# Side-chain swaps in a minibinder against an FMN reductase-like protein

The target is an NADPH-dependent FMN reductase-like domain-containing protein from Burkholderiales, and the sequence here may be just one domain of it. The binder is a 63-residue minibinder that meets it with two helices. Nothing here comes from a binding experiment: every structure and every outcome is a prediction.

Target sequence: MTRIVALSGSLSRPSRTRALVTAIAERIADGRPAGTDARIDIVDIAELASSLAGVTSFERLPAPVAAAQDLLTQADVVVLGSPVYKGSYSGLFKHFIDLLDPTRLRGKVAVLAATGGSDRHALVLEHQWRPLASFLELHTVPAGVYVRDSEFEQYQLAADRVASQARIELAAAQARALLGWPLVSATTVALAA

Starting binder: SLEIIIRMYIDEARRIIRLMDESDDEDEREELILYLISLLDSLIRYIYWYLERERERRRRRRR

The predicted pose of the binder on its target:
């Protein structure tokens, strides 16, 4: 059983970020070897916000927060996503991470994802999410996934957004390679080479 | 295999270099340099982890 946990740092319901991290998790799972089961769980900061926002101590975490941490601890792959808020990930995304024992994430495969309103934000995940992932000692795939808010229709990434869809597939293929799964297509092998 | 993983990181580094070549904005170029540094750091840490895992696997076979 391979466990994929997608974290969405969006404060909104519905959420483009949630749709993005879900799509990435699904693309990873879709390439699983025959006979391999995969489970996807979503940790949604918007759903946790009322339990999470008031937490000022690392002790006696509210049950929903503790359960979300347990999901991440059990994961083989984490998809770490947030909208770009004020030049970084959301404050509650970081607050949730701050409450987690960082040693629980060491060595897991990670994909970094962000949504935002501007092309000028495309590198925010590289200089904000990636150093955080490095500190947590995650095995982060090389391809970060940034998708503009305008590429979503009704909070779903439009299928005709060929460049963003290809970037998602690249990141997913890289995650599968880090999991040790066999490469399954010539396109995937060419991109990995 | 390790070679495939290394190539994944090298391919992204080559993409970053192309973006740097295409950029005429010094702030954007600095952001790309920082991205490259972070990417290469991730690769180096993966290689060390890989070597440690291989050493442990060899010790277990000898027991």
């Amino acid at each position: 059983m391979t466990r994929i946990v997608a974290l969405s740092g969006s404060l909104s319901r519905p959420s483009r970020t949630r749709a993005l991290v879900t799509a990435i998790a699904e693309r990873i799972a879709d390439g699983r070897p025959a006979g391999t089961d995969a489970r996807i769980d979503i940790v949604d900061i918007a759903e946790l916000a009322s339990s999470l926002a008031g937490v000022t101590s690392f002790e006696r975490l509210p049950a929903p927060v503790a359960a979300a941490q347990d999901l991440l601890t059990q994961a083989d792959v984490v998809v770490l996503g947030s909208p770009v808020y004020k030049g970084s990930y959301s404050g509650l995304f970081k607050h949730f991470i701050d409450l987690l024992d960082p040693t629980r994430l060491r060595g897991k495969v990670a994909v970094l994802a962000a949504t935002g309103g501007s092309d000028r934000h495309a590198l925010v995940l590289e200089h904000q999410w990636r150093p955080l992932a490095s500190f947590l000692e995650l095995h982060t795939v090389p391809a970060g996934v940034y998708v503009r808010d305008s590429e979503f229709e009704q909070y779903q990434l439009a299928a005709d957004r060929v460049a963003s869809q290809a970037r998602i597939e690249l990141a997913a293929a890289q995650a599968r390679a880090l999991l040790g799964w066999p490469l399954v297509s010539a396109t995937t092998v060419a991109l990995a080479a | 295999s390790l070679e495939i993983i290394i190539r994944m990181y090298i391919d992204e580094a080559r993409r970053i270099i192309r973006l740097m070549d295409e950029s005429d904005d010094e702030d954007e170029r600095e952001e790309l340099i920082l991205y490259l540094i972070s990417l290469l750091d991730s690769l180096i840490r993966y290689i060390y982890w890989y070597l440690e895992r291989e050493r442990e696997r060899r010790r277990r076979r000898r027991r």

The site combines helical target residues, among them L123, E126, H127, R130, S134, R167, Q174, A177 and L178, with loop residues including E137 through T140 and P142.

At the start, the binder's first helix lays I5 against target A177 and L178, and M8 against P142, Q174 and A177. Binder Y9 hydrogen-bonds to the target's T140 backbone, and binder E12 forms a salt bridge with target R167. The second helix runs from target L123 and H127, past R130 and S134, to H139.

Each trial is compared with the working design, meaning the best one so far. Swaps always refer to binder residues.

## Trial 1: D11N

Against the working design, D11N likely ties on binding. D11, on the first helix, only grazes target A193. Asparagine replaces the charge with an amide that can donate hydrogen bonds, and it engages the backbone of target L191, A192 and A193. These residues form the very end of the target chain, which may be too mobile to repay the contact. The swap is not kept.

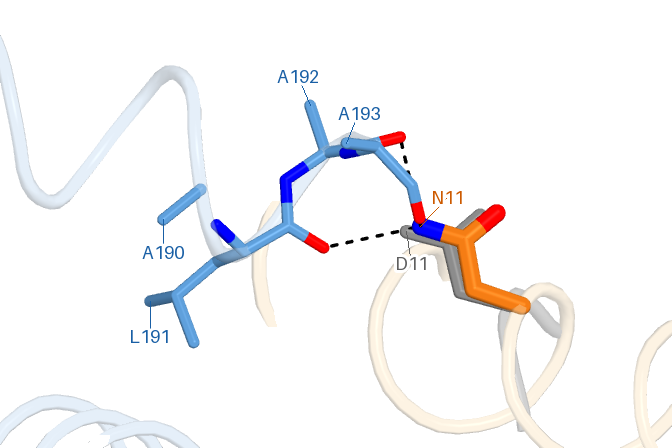
D11N beside target A190, L191, A192 and A193, with the old side chain in gray, the new one in orange and the target's residues in blue. Each close-up shows one of several predicted models, with close polar atoms joined by dashes; the discussion ignores those that don't recur across predictions.

## Trial 2: R7M

R7M is a predicted regression from the working design. R7, on the first helix, has no lasting contact with the target, yet with methionine there the complex can no longer be modelled with confidence. The contacts don't explain this. Arginine may matter to the binder's own helix or surface charge, and it stays.

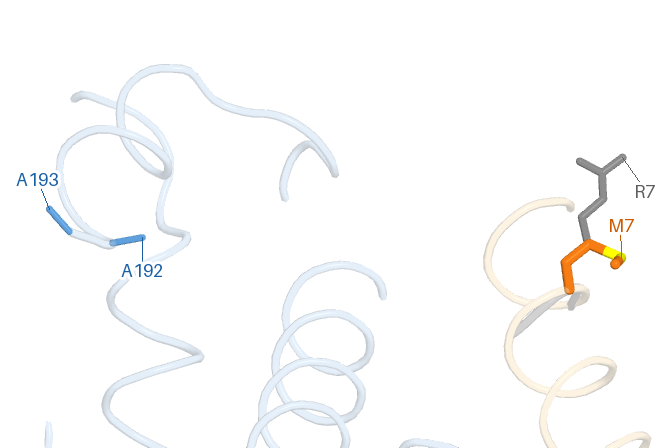
R7M, with target A192 and A193.

## Trial 3: S38N

In the S38N variant, predicted recognition of the target is better. S38, on the second helix, rests against target R130. Asparagine keeps that contact, extends it to P131 and forms a hydrogen bond to the backbone of target E126. Elsewhere, binder R45 loses its bond to the target's L138 backbone.

The likely reason for the gain is that asparagine reaches farther than serine, placing a hydrogen-bond donor by the target helix while filling a little more space. S38N joins the working design.

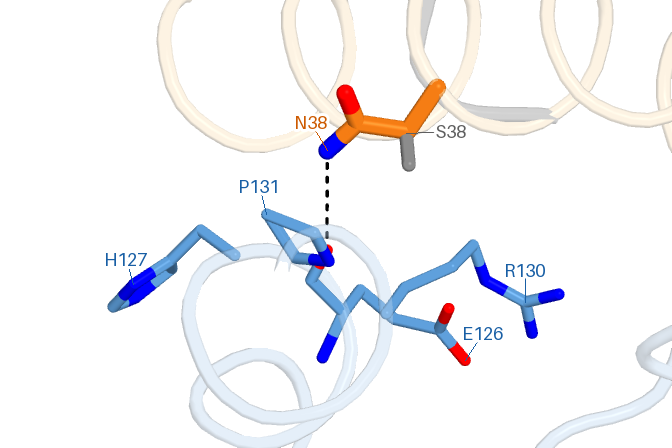
S38N among target E126, H127, R130 and P131.

## Trial 4: D24G and R45Q

Carrying D24G and R45Q, the binder is expected to bind about as well as the working design. Position 24 lies in a loop and makes no steady target contact with either side chain. R45, on the second helix, hydrogen-bonds to target S134, including its backbone. The shorter, neutral glutamine keeps a bond to S134, lies against E137 and bonds to the L138 backbone.

Meanwhile, binder Y35 gains a hydrogen bond to target R167, and binder E31 slips off target L123. The gains and losses may simply cancel, and neither swap is kept.

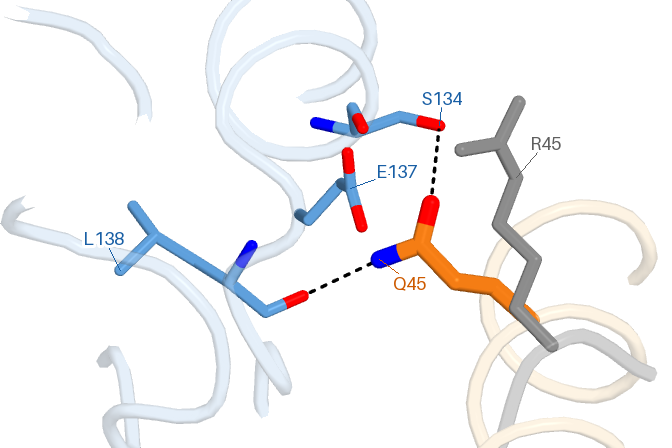
R45Q, with target S134, E137 and L138.

## Trial 5: M8L and D11Y

Binding-wise, the variant with M8L and D11Y is predicted to be severely impaired. Before the swaps, M8 nestles against target P142, Q174 and A177, while D11 has no stable partner. Afterward, there is no reliable binding arrangement to inspect.

Branched leucine may fit poorly where the slender, flexible methionine sits, or a bulky tyrosine at 11 may get in the way. The contacts of M8 make it the natural suspect, but this trial cannot separate the two. Both swaps are dropped.

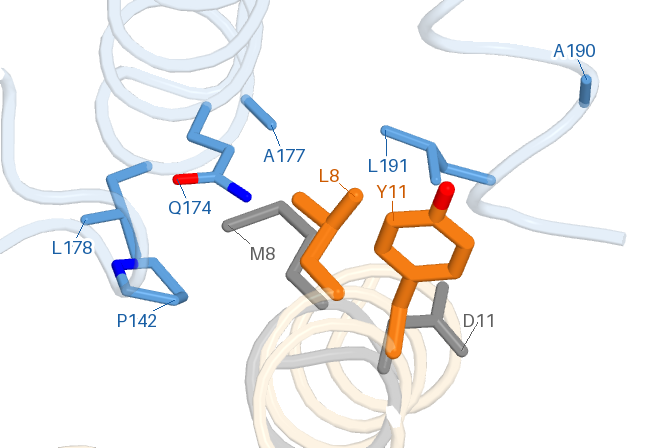
M8L and D11Y, with target P142, Q174, A177, L178, A190 and L191.

## Trial 6: E28Y and R45Q

With E28Y and R45Q installed, the binder is predicted to be superior to the working design. E28, early in the second helix, hardly reaches target L123, whereas tyrosine settles against it. An aromatic ring is generally a better neighbor for leucine than a carboxylate is. Q45 again keeps a hydrogen bond to target S134 and trades the bond to its backbone for one to the L138 backbone. Binder E31 again loses contact with L123.

Since R45Q was part of a tie in trial 4, it is tempting to credit the tyrosine, but neither swap is tested alone. Both are carried forward.

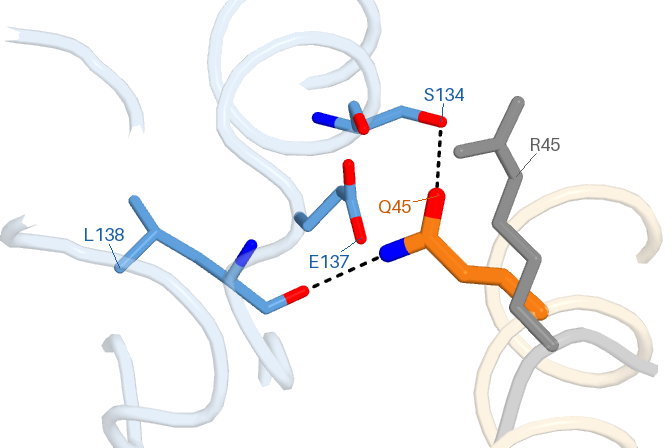
R45Q beside target S134, E137 and L138.

## Trial 7: D11N

Against the updated working design, D11N likely makes no difference to binding. D11 has no persistent contact here. Asparagine once more bonds to the backbone of target L191, A192 and A193, and it also leans on A193, while binder R7 comes to rest on A192. As in trial 1, extra contact with the target's tail brings no evident benefit, so D11 stays.

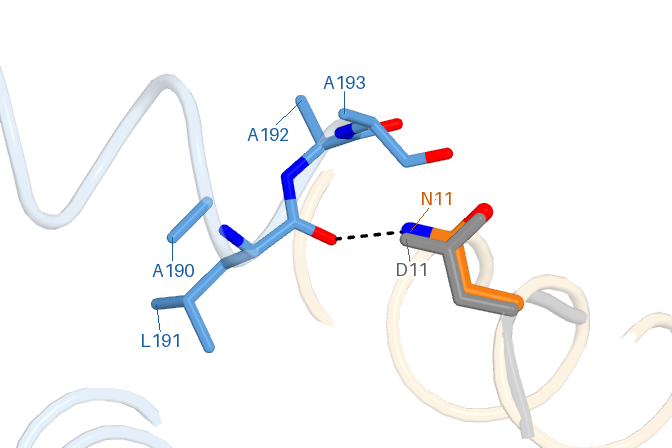
D11N next to target A190, L191, A192 and A193.

## Trial 8: L34R

For L34R, the prediction is no real change from the working design. L34, on the second helix, lies against target H127, and arginine only brushes it. Giving up this hydrophobic contact at no apparent cost suggests that position 34 is at the rim of the interface. The swap is not adopted.

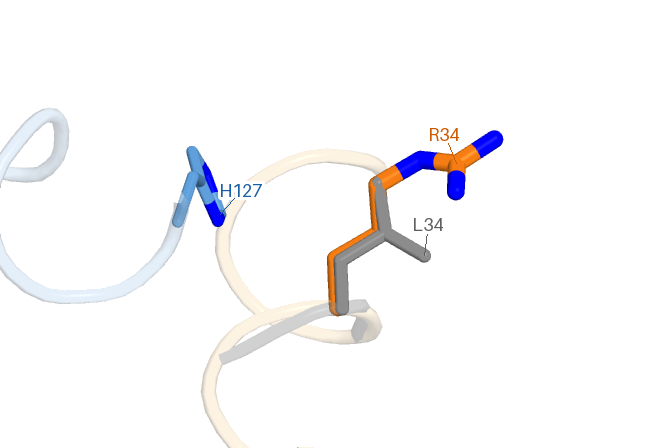
L34R, with target H127.

## Trial 9: D11R

In the D11R variant, modelled recognition of the target is intact but no better. Where aspartate makes no steady contact, the long arginine side chain lies along target L170, A192 and A193. Negative, neutral and positive residues have now fared alike at position 11, so its charge appears to matter little. The working design keeps D11.

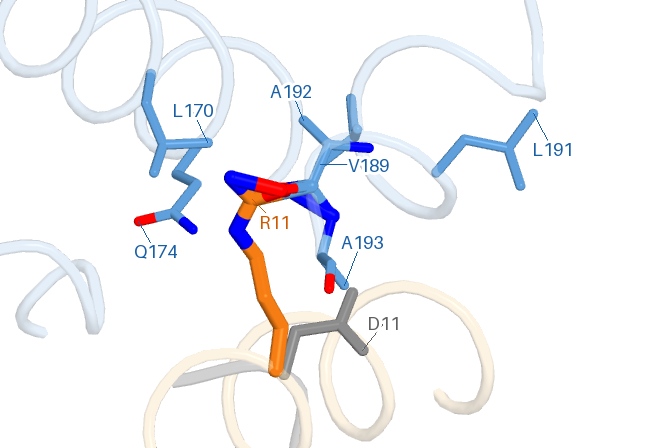
D11R, with target L170, Q174, V189, L191, A192 and A193.

## Trial 10: E30A

Carrying E30A, the binder is predicted to be much the same as the working design. Neither glutamate nor alanine at this second-helix position holds a contact with the target. Both suit a helix, so a tie is unsurprising, and the swap is left out.

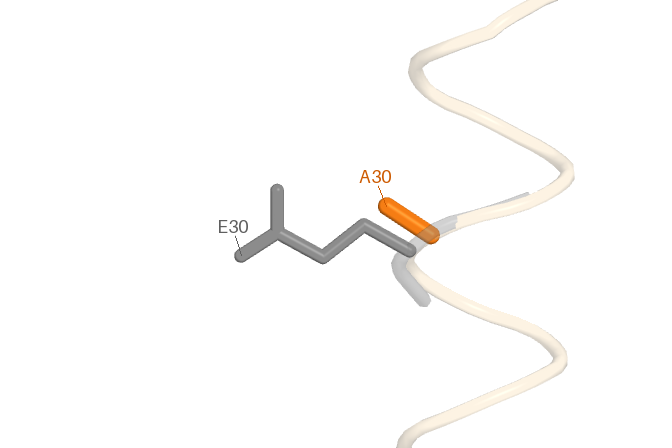
E30A, with no target residue close enough to be drawn.

## Trial 11: N38D

Binding-wise, the N38D variant is expected to be badly impaired. N38 bonds to the target's E126 backbone and presses against R130, but aspartate only skims E126, R130 and P131. Binder D41 also loses its hydrogen bond to target S134, and a new bond from binder Y35 to the target's P142 backbone does not make up the difference.

Aspartate has nearly the shape of asparagine, which points to chemistry as the cause. Its carboxylate cannot donate a hydrogen bond to a backbone carbonyl, and it brings negative charge near E126. The nearby positive R130 apparently offers no rescue. N38 stays.

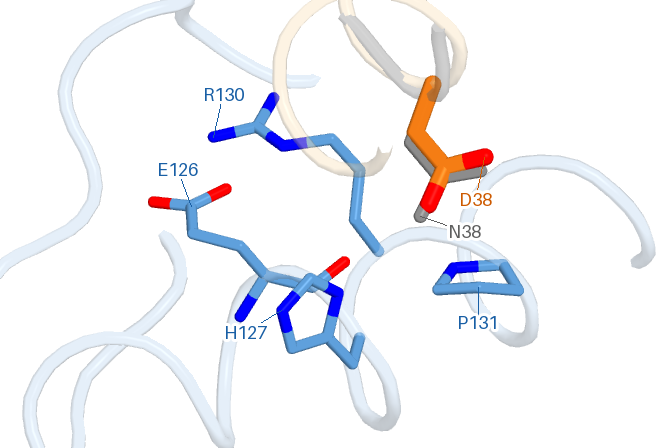
N38D among target E126, H127, R130 and P131.

## Trial 12: Y35M

With Y35M installed, the binder is predicted to be far inferior to the working design. Y35, on the second helix, lies across target L123 and E126, while methionine contacts only E126. One helical turn away, binder N38 also loses its packing against target R130. Either loss could contribute, and this trial alone cannot say which matters. The swap is rejected.

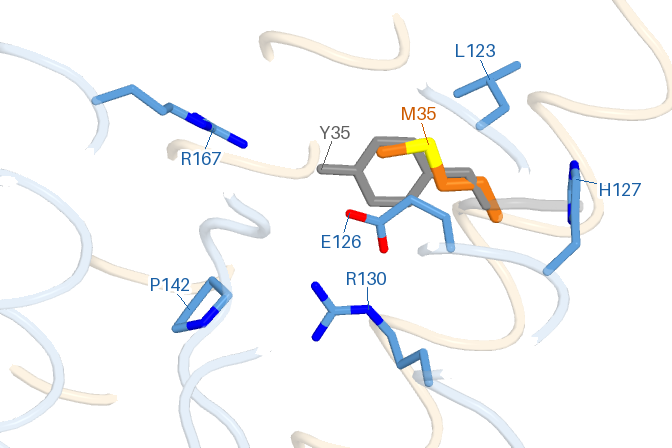
Y35M, with target L123, E126, H127, R130, P142 and R167.

## Trial 13: Y35A

Against the working design, Y35A likely wins on binding. Like methionine, alanine touches target E126 and gives up L123, so losing L123 cannot by itself explain trial 12. This time N38 keeps its contact with R130. Farther along the helix, binder S42 gains a hydrogen bond to target S134, while binder D41 and Q45 lose theirs.

One reading is that a small, helix-favoring residue lets the second helix seat more comfortably. Size alone is not the answer, though, because tyrosine does much better than methionine, which may disturb N38 in a way the other two do not. Y35A enters the working design.

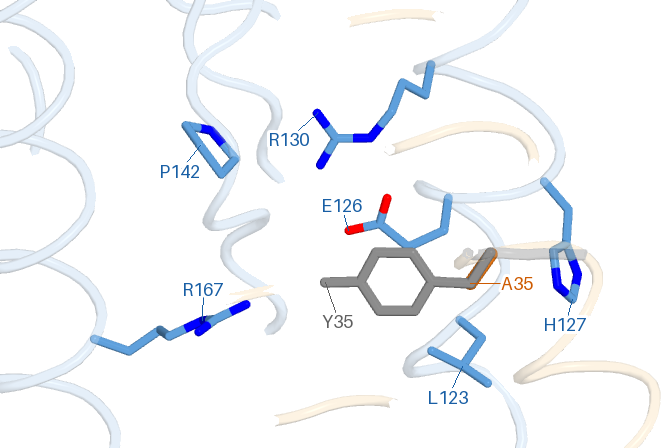
Y35A, with target L123, E126, H127, R130, P142 and R167.

## Trial 14: Y48E

Y48E amounts to no predicted change from the working design. Position 48, on the second helix, has no regular target contact as either tyrosine or glutamate. A salt bridge appears far away, between binder D25 and target R120, without any evident payoff. The swap is not retained.

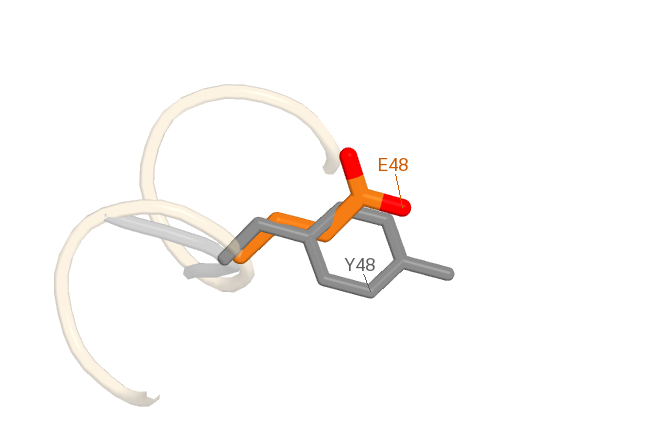
Y48E, with no target residue near enough to be shown.

## Trial 15: L34R

In the L34R variant, recognition of the target is again predicted to be about the same. In the current working design, L34 only grazes target H127, and arginine does likewise. This agrees with trial 8 in placing position 34 at the periphery, and leucine stays.

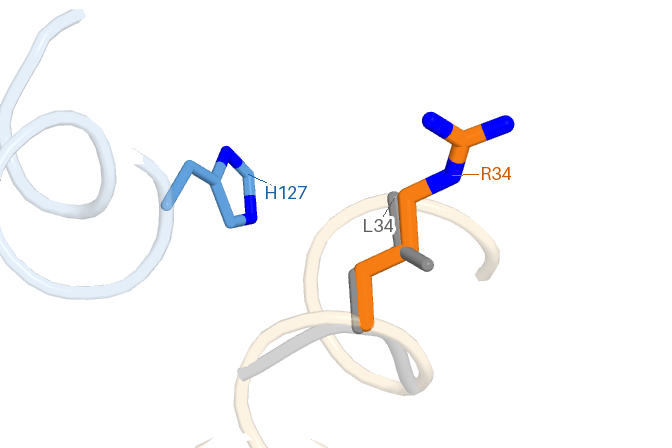
L34R beside target H127.

## The best design and what the target wants

The overall best is the design from trial 13, which carries E28Y, Y35A, S38N and R45Q. It is predicted to bind far better than the starting design, and its interface is modelled with confidence.

Final binder: SLEIIIRMYIDEARRIIRLMDESDDEDYREELILALINLLDSLIQYIYWYLERERERRRRRRR

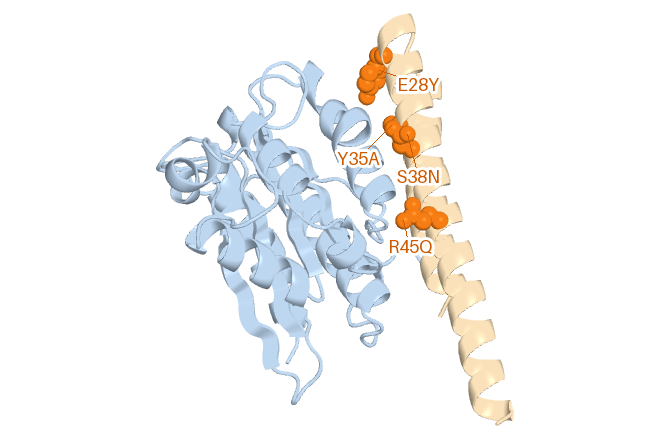
The whole final complex, with the target in pale blue, the binder in pale orange and the side chains that differ from the start as orange spheres.

On the binder's first helix, the predictions favor keeping hydrophobic I5 and M8 against the target patch formed by P142, Q174, A177 and L178. Y9 supplies a hydrogen bond to the target's T140 backbone, and acidic E12 pairs with target R167. Binder L39 also covers P142, while aromatic Y46 and W49 lie against target H139. These roles come from the modelled structure, since none of those positions is swapped alone.

On the second helix, the clearest predicted preferences are a neutral amide at 38, bonding to the target's E126 backbone and resting on R130 and P131, and a small alanine at 35. Tyrosine at 28, joining L32 on target L123, and glutamine at 45, joining S42 at target S134, are favored as a pair.

The predictions argue against aspartate at 38, methionine at 35 or 7, and M8L combined with D11Y. They show little to gain from the swaps tried at 30, 34 and 48, or from reaching for the target's tail from position 11.